The target is a GNAT family N-acetyltransferase. Its binding site spans several strands and their neighbouring loops, mixing exposed aromatic and aliphatic side chains with acidic ones and some arginines.

Target sequence: MPDLRWDEVKPFFDPELMGSLPDGCVPGTAVEDWQALLDLIRTSGWRWELTRGGTPVPGPLPTAEELLARQDGEVLGLLAVWPTPGVRVNFWPFSAEDVDYDFDLRELQGQAGVDAVCGFLAAVGRRLGKRAGMGGEGSGGHPVLAYDPEVDRVVLPEDSPGFR

The starting binder is a nanobody: DVQLQESGGGSVQAGGSLTLSCTASGLTSDILYWGWYRQAPGKERELIATILHNRKTKYKDSVQGRFIITRDNTGDNTKSTVTLQMNRLKPEDTAVYYCNTLEHRTYVWTWGQGTRVTVSS

Modelled complex:
Amino acid sequence: MPDLRWDEVKPFFDPELMGSLPDGCVPGTAVEDWQALLDLIRTSGWRWELTRGGTPVPGPLPTAEELLARQDGEVLGLLAVWPTPGVRVNFWPFSAEDVDYDFDLRELQGQAGVDAVCGFLAAVGRRLGKRAGMGGEGSGGHPVLAYDPEVDRVVLPEDSPGFR
Amino acid sequence: DVQLQESGGGSVQAGGSLTLSCTASGLTSDILYWGWYRQAPGKERELIATILHNRKTKYKDSVQGRFIITRDNTGDNTKSTVTLQMNRLKPEDTAVYYCNTLEHRTYVWTWGQGTRVTVSS
């Protein structure tokens, strides 16, 4: 299977061009999609850590309903995941309608960084059957890389129908 | 250590506006998250607005359309500011307002000490 090559995509991994903390989402989700994500994390062997206001939440991963519940006084949960050692992805459970996450490009340099991002986007996107992308910090959900469920691989969606 | 200073609280008549600010100092990395919370007498503290490093925002329904959170993403690694513009204030908005923040590399959460807002009818 062809992977994206560092030499072809390295501008998208440059913190000066993309911001240090690029972000992405899987748009158009529901509670069921969040649950599938949590099930992926639980069964993948990925390390994870859930905190609320800096306090670790011990025990098993919560259900999606528990993760997404917002009670008065409750600080938003932060779910950190390590799809590979040394690469942290933060999930922000703002609402059921999007799966929001971010990366740190300083951890993602070189072909190993491209492979880590592509592996993550494909794992999440394939499990949810939905597009999962990464774009520049603050880009408003316009990805430069995305898993495309129609072709079952990570692609460069900028000119998606006619660009490779 | 990160220190937060809130300002802009005070008294205003219903229908009025106030702008709250919160400045973080002592930063060593980017701020991932700003939140504004409030606590009315005898009630639990509630989250009313958030803004992330990517400028995505979320509001509690009771303030949606009236309150606007904005942040200063200057890249200044020692100082940053979040603002809450509060419009069409109601007596039920009377509370102590708190900011909090999460710094990226340390993952340390810091809370401000609060600023009082009183809305009279």
């Amino acid at each position: 299977m062809p992977d994206l090559r560092w030499d072809e995509v390295k501008p998208f991994f440059d913190p000066e061009l993309m911001g240090s903390l690029p972000d992405g989402c899987v748009p158009g989700t529901a509670v069921e999609d969040w649950q599938a994500l949590l099930d992926l994390i639980r069964t993948s062997g990925w390390r994870w850590e859930l905190t609320r206001g800096g306090t670790p939440v011990p025990g098993p991963l919560p259900t999606a309903e528990e993760l997404l519940a917002r009670q008065d006084g409750e600080v938003l949960g932060l779910l950190a995941v390590w799809p590979t050692p040394g690469v942290r992805v933060n999930f922000w459970p703002f609402s059921a309608e999007d799966v929001d996450y971010d990366f740190d490009l300083r951890e993602l340099q070189g072909q190993a960084g491209v492979d880590a991002v592509c592996g993550f986007l494909a794992a999440v996107g394939r499990r949810l059957g939905k597009r999962a992308g990464m774009g520049g910090e603050g880009s408003g959900g316009h990805p430069v890389l995305a898993y495309d469920p129609e072709v079952d691989r990570v692609v460069l969606p900028e000119d998606s129908p006619g660009f490779r | 250590d990160v220190q937060l200073q809130e300002s802009g609280g005070g008294s205003v008549q219903a229908g009025g506006s106030l702008t709250l600010s919160c400045t973080a100092s002592g930063l060593t990395s980017d701020i991932l998250y700003w939140g504004w919370y409030r606590q009315a007498p005898g009630k639990e503290r509630e989250l009313i607005a958030t803004i992330l490093h990517n400028r995505k925002t979320k509001y509690k329904d009771s303030v949606q359309g009236r309150f606007i959170i904005t942040r200063d993403n200057t890249g200044d690694n020692t100082k940053s500011t979040v603002t809450l513009q509060m419009n069409r204030l109601k007596p039920e908005d009377t509370a102590v307002y708190y900011c909090n923040t999460l710094e990226h590399r340390t993952y340390v959460w810091t809370w401000g000490q609060g600023t009082r807002v009183t809305v009279s009818s």

Numbering runs sequentially along each chain and follows no antibody scheme. All structures and binding effects here are computed, and none is measured. Each candidate is built from, and compared with, the best design so far, called the incumbent.

We begin in CDR2, with threonine 50 to isoleucine and asparagine 54 to serine. Predicted binding after these substitutions is stronger, and the candidate becomes the incumbent. Thr50 only grazes the target's Phe94, whereas isoleucine rests against it. Ser54 stays against the target's Asp23 without the hydrogen bond asparagine makes. The added hydrophobic contact may help, but neither substitution is tested alone.

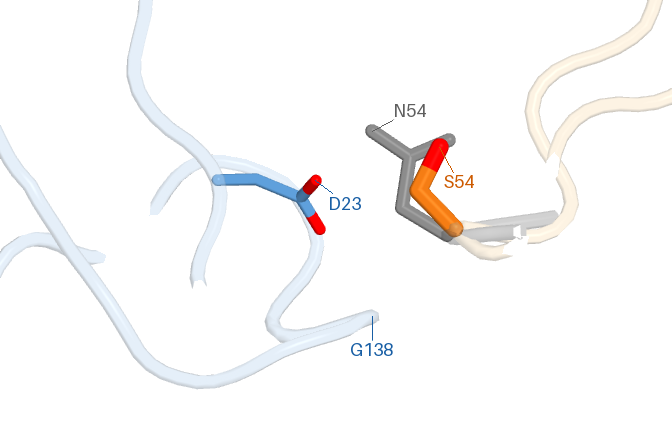
Asparagine 54 to serine beside the target's Asp23 and Gly138, with the old side chain gray, the new one orange and target residues blue. Here and below, any dashes link polar atoms that lie close in one sampled model; a bond that most other predictions lack is treated as absent in the text.

Introduced together, lysine 56 to glutamate in CDR2 and tryptophan 109 to tyrosine in CDR3 lower the predicted affinity. Lys56 forms salt bridges with the target's Asp98 and Asp100; glutamate loses them and brings its own negative charge near Asp100. Tyr109 keeps contact with the target's Gly53 and Gly54 and adds Val75, so the charge reversal is the likelier cause.

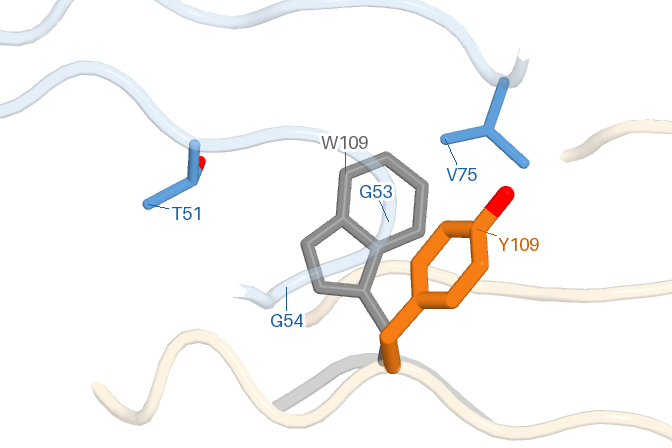
Tryptophan 109 to tyrosine near the target's Gly53, Gly54 and Val75.

The candidate with tyrosine 33 to tryptophan in CDR1 and histidine 104 to phenylalanine in CDR3 is modelled as a far worse binder. In the incumbent, Tyr33 lies against the target's Trp92, while His104 touches the target's Leu21 and hydrogen-bonds to its Asp104 and Arg106. Phenylalanine cannot make those bonds, and tryptophan needs more room. The candidate has no reliable modelled pose, however, so these explanations remain conjecture.

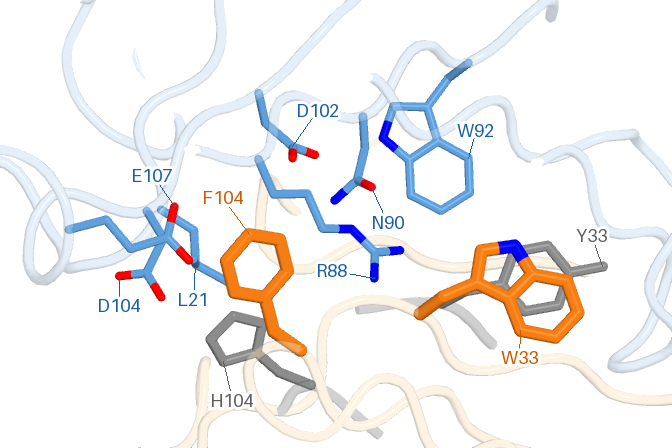
Histidine 104 to phenylalanine and tyrosine 33 to tryptophan, with the target's Leu21, Trp92 and Asp104.

With tyrosine 107 to lysine in CDR3, the binder is predicted to fall far short of the incumbent. The tyrosine lies against the target's Leu78 and Arg88 and hydrogen-bonds to Arg88 and Asn90. Lysine loses all this and places a positive charge beside Arg88. This patch seems to suit a neutral ring with a polar tip.

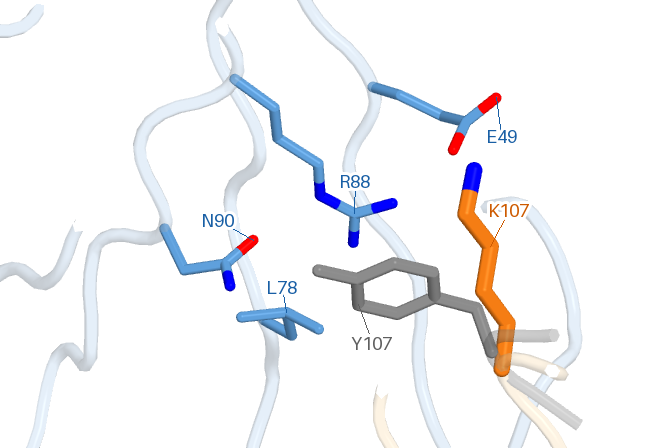
Tyrosine 107 to lysine near the target's Leu78, Arg88 and Asn90.

Computed binding after serine 54 to aspartate and lysine 58 to arginine, both in CDR2, is much weaker. Arg58 reproduces the lysine's contacts with the target's Arg70 and Phe94. Asp54, however, sets a negative charge against the target's Asp23, making repulsion a plausible cause. The binder's Lys56 also loses its salt bridge to the target's Asp98.

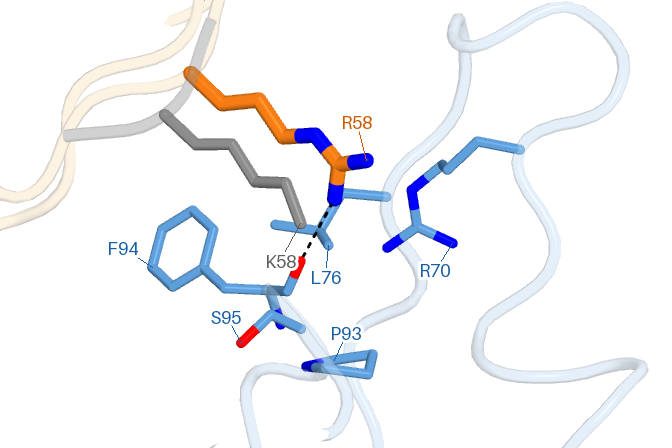
Lysine 58 to arginine beside the target's Arg70 and Phe94.

Combining histidine 53 to lysine, serine 54 to tyrosine and tyrosine 107 to glutamine sharply reduces the expected affinity. His53, in CDR2, hydrogen-bonds to the target's Asp102 and Glu137 and touches Leu21. Lysine trades those bonds and the Leu21 contact for salt bridges to Asp23 and Asp102. Tyr54 finds no stable partner, and Gln107 retains only a hydrogen bond to the target's Arg88. New salt bridges evidently need not offset lost packing.

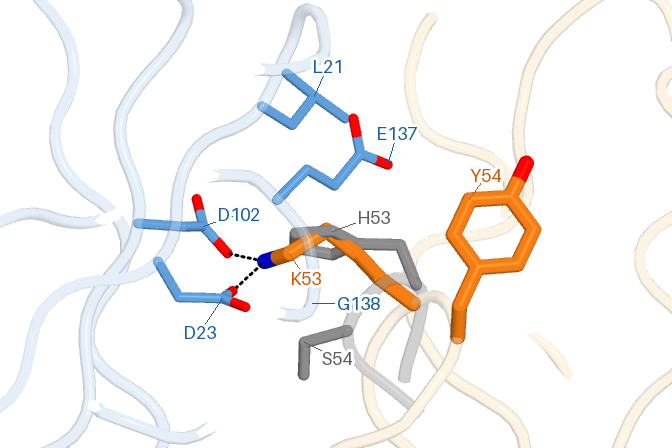
Histidine 53 to lysine and serine 54 to tyrosine near the target's Leu21, Asp23, Asp102 and Glu137.

The candidate carrying tyrosine 33 to glutamate, arginine 55 to glutamine and histidine 104 to lysine is a poorer predicted binder. Glu33 still touches the target's Trp92, but offers it no aromatic ring. Position 55, in CDR2, gives up only a marginal contact with the target's Gly138. Lys104 lacks the histidine's hydrogen bonds and approaches the target's positive Arg88. Their separate costs are unknown.

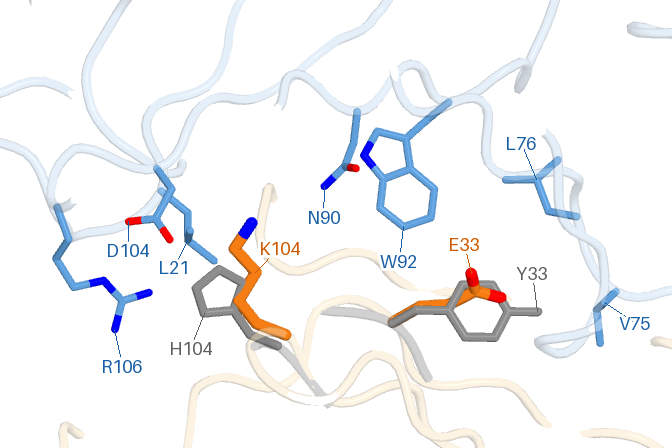
Histidine 104 to lysine and tyrosine 33 to glutamate, with the target's Leu21, Trp92, Asp104 and Arg106.

With histidine 104 to glutamine alone, the binder underperforms the incumbent in the model. Glutamine preserves the contact with the target's Leu21 and the hydrogen bond to its Asp104, but loses the bond to Arg106. Histidine's compact ring, able to both donate and accept hydrogen bonds, may fit better between these oppositely charged residues.

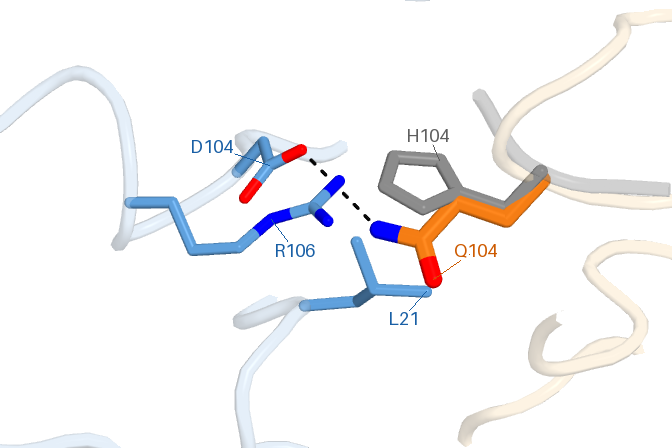
Histidine 104 to glutamine beside the target's Leu21, Asp104 and Arg106.

Predicted binding after arginine 105 to serine in CDR3 is stronger, giving a new incumbent. The arginine sits near the target's Arg106, while serine makes no lasting contact, so relief of repulsion is the likely benefit. Contacts shift elsewhere too. The binder's framework Tyr37 gains a hydrogen bond to the backbone of the target's Leu76, and its Glu44 meets the target's Asp72, although its His53 loses the target's Asp102.

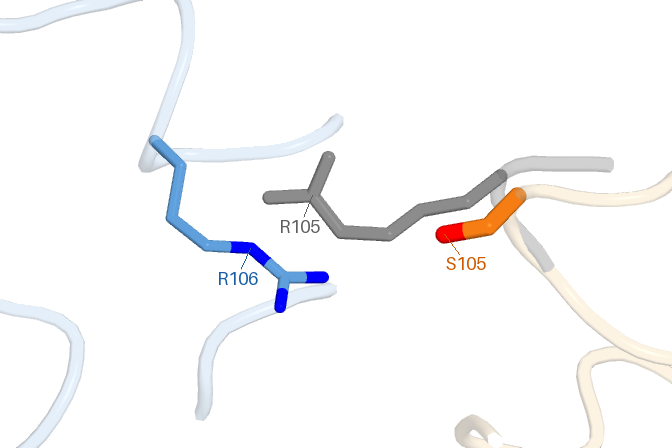
Arginine 105 to serine near the target's Arg106.

Introduced into CDR2, leucine 52 to valine greatly lowers the computed affinity. Both side chains touch the target's Trp92, and valine also touches Phe94, so the local contacts do not explain the loss. The shorter, branched residue may reseat the binder, since its Tyr33 and Tyr37 lose their hold on the target's Leu76.

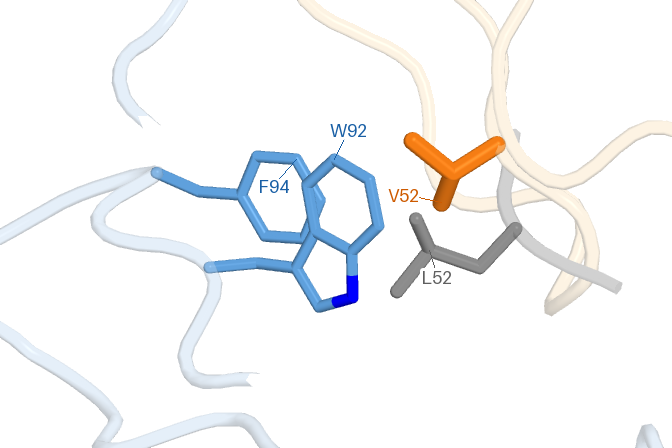
Leucine 52 to valine beside the target's Trp92 and Phe94.

The lysine 58 to methionine candidate is modelled as a worse binder. In the current incumbent, Lys58 lies along the target's Phe94 and forms salt bridges with Asp98 and Asp100. Methionine touches Phe94 and Arg70 but has no charge to pair with the aspartates, which probably matters. Framework contacts with the target's Leu76 and Asp72 also disappear.

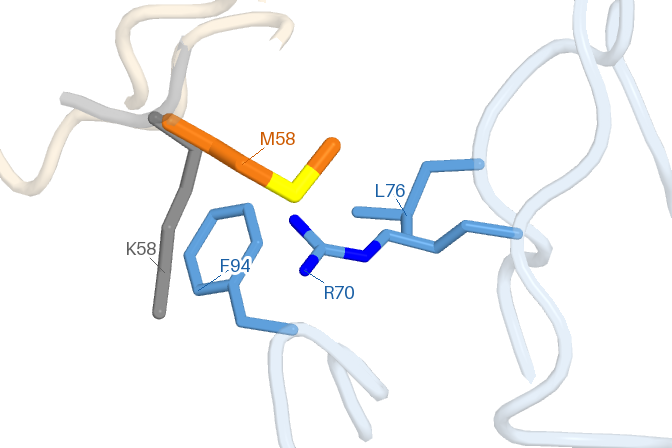
Lysine 58 to methionine near the target's Arg70, Leu76 and Phe94, with the old binder laid onto the new pose.

With tyrosine 33 to aspartate and serine 54 to lysine, the binder is expected to trail the incumbent badly. Asp33 still touches the target's Trp92 but loses Leu76, and the binder's Leu32 parts from Trp92. Ser54 hydrogen-bonds to the target's Asp23 in this incumbent; lysine merely touches it, forming no salt bridge. Opposite charges need suitable geometry to pair, and a short acid is probably a poor match for the hydrophobic patch.

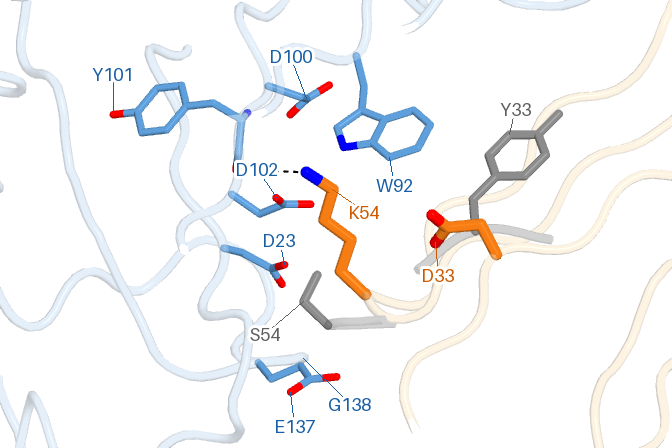
Serine 54 to lysine and tyrosine 33 to aspartate, with the target's Asp23 and Trp92.

Modelled binding after serine 29 to alanine in CDR1 and isoleucine 50 to threonine is weaker. Neither residue at position 29 holds a steady contact with the target. Ile50 touches the target's Leu76 and Phe94, whereas threonine reaches only Phe94. That lost packing may be the cost, though an indirect effect of the alanine remains possible.

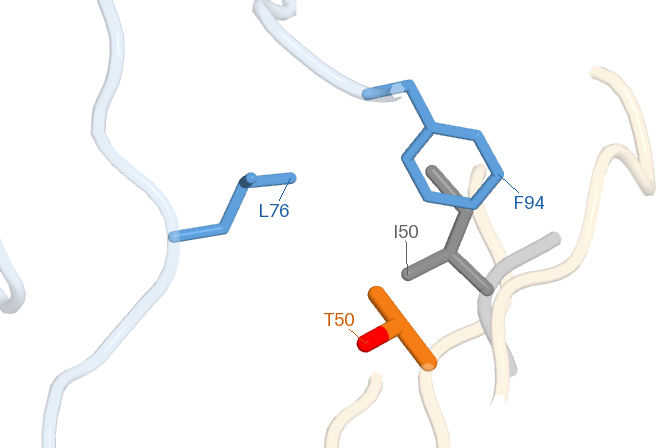
Isoleucine 50 to threonine beside the target's Leu76 and Phe94.

Together, aspartate 30 to arginine, isoleucine 50 to threonine and leucine 102 to valine improve the predicted affinity, and this candidate becomes the incumbent. In CDR1, Arg30 keeps the hydrogen bond to the target's Ser20 and the contact with Leu21, while switching its salt bridge from Arg106 to Glu137. In CDR3, Val102 settles against the target's Trp92, which leucine only brushes. The binder's His53 also regains the target's Asp102. Thr50 again loses the target's Leu76, so the gain probably comes from one or both of the other substitutions.

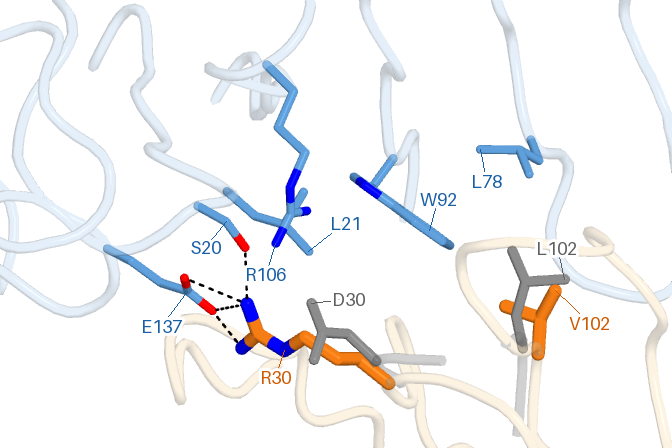
Aspartate 30 to arginine and leucine 102 to valine, with the target's Ser20, Leu21, Trp92, Arg106 and Glu137.

The candidate with histidine 53 to phenylalanine and tyrosine 107 to tryptophan is a weaker binder by prediction. Phe53 keeps the target's Leu21 but loses Asp102 and Glu137. Trp107 still lies against the target's Arg88, but loses Leu78 and the hydrogen bonds to Arg88 and Asn90. The binder's Arg30 also loses its salt bridge. Aromatic bulk alone appears not to replace well-placed polar groups.

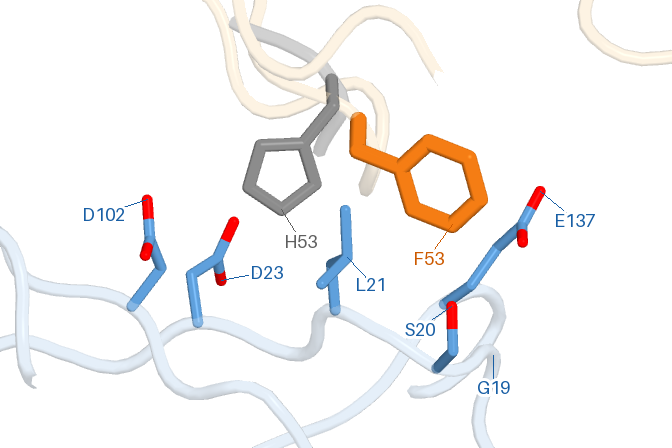
Histidine 53 to phenylalanine near the target's Leu21, Asp102 and Glu137.

The best design overall carries aspartate 30 to arginine, asparagine 54 to serine, leucine 102 to valine and arginine 105 to serine, with position 50 back at threonine. Its modelled interface is confident, and it is predicted to bind far better than the starting nanobody.

Final sequence: DVQLQESGGGSVQAGGSLTLSCTASGLTSRILYWGWYRQAPGKERELIATILHSRKTKYKDSVQGRFIITRDNTGDNTKSTVTLQMNRLKPEDTAVYYCNTVEHSTYVWTWGQGTRVTVSS

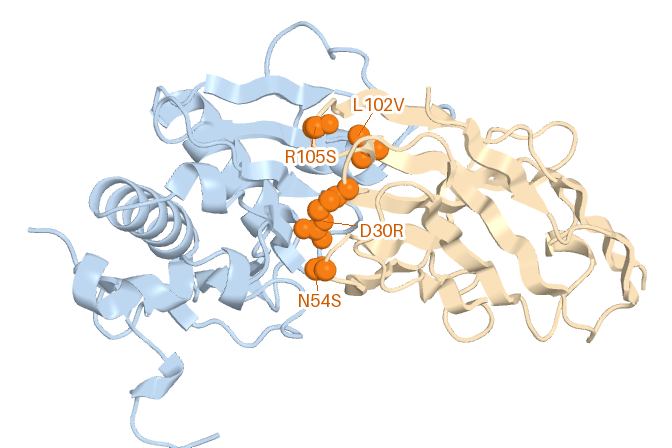
The final complex, with the target pale blue, the binder pale orange and side chains that differ from the start as orange spheres.

For this target, the predictions favor hydrophobic cover over its Leu76, Trp92 and Phe94. The binder supplies this through Leu32, Tyr33, Leu47, Leu52 and Val102, with threonine tolerated at 50. Its Tyr37, Trp109 and Trp111 cover the target's Val75.

Around that core, the models favor polar groups that fit their partners. Binder lysines at 56 and 58 pair with the target's Asp98 and Asp100, and arginine at 30 reaches its Glu137. Histidines at binder positions 53 and 104 combine packing with hydrogen bonds to target acids, while tyrosine at 107 suits the target's Leu78, Arg88 and Asn90. Small, neutral serine suits binder positions 54 and 105.

The predictions argue against acids at binder positions 33, 54 and 56, positive charges at 104, 105 and 107, and shortening leucine 52 to valine. The evidence is clearest at 52, 58, 104, 105 and 107, where substitutions are tested alone.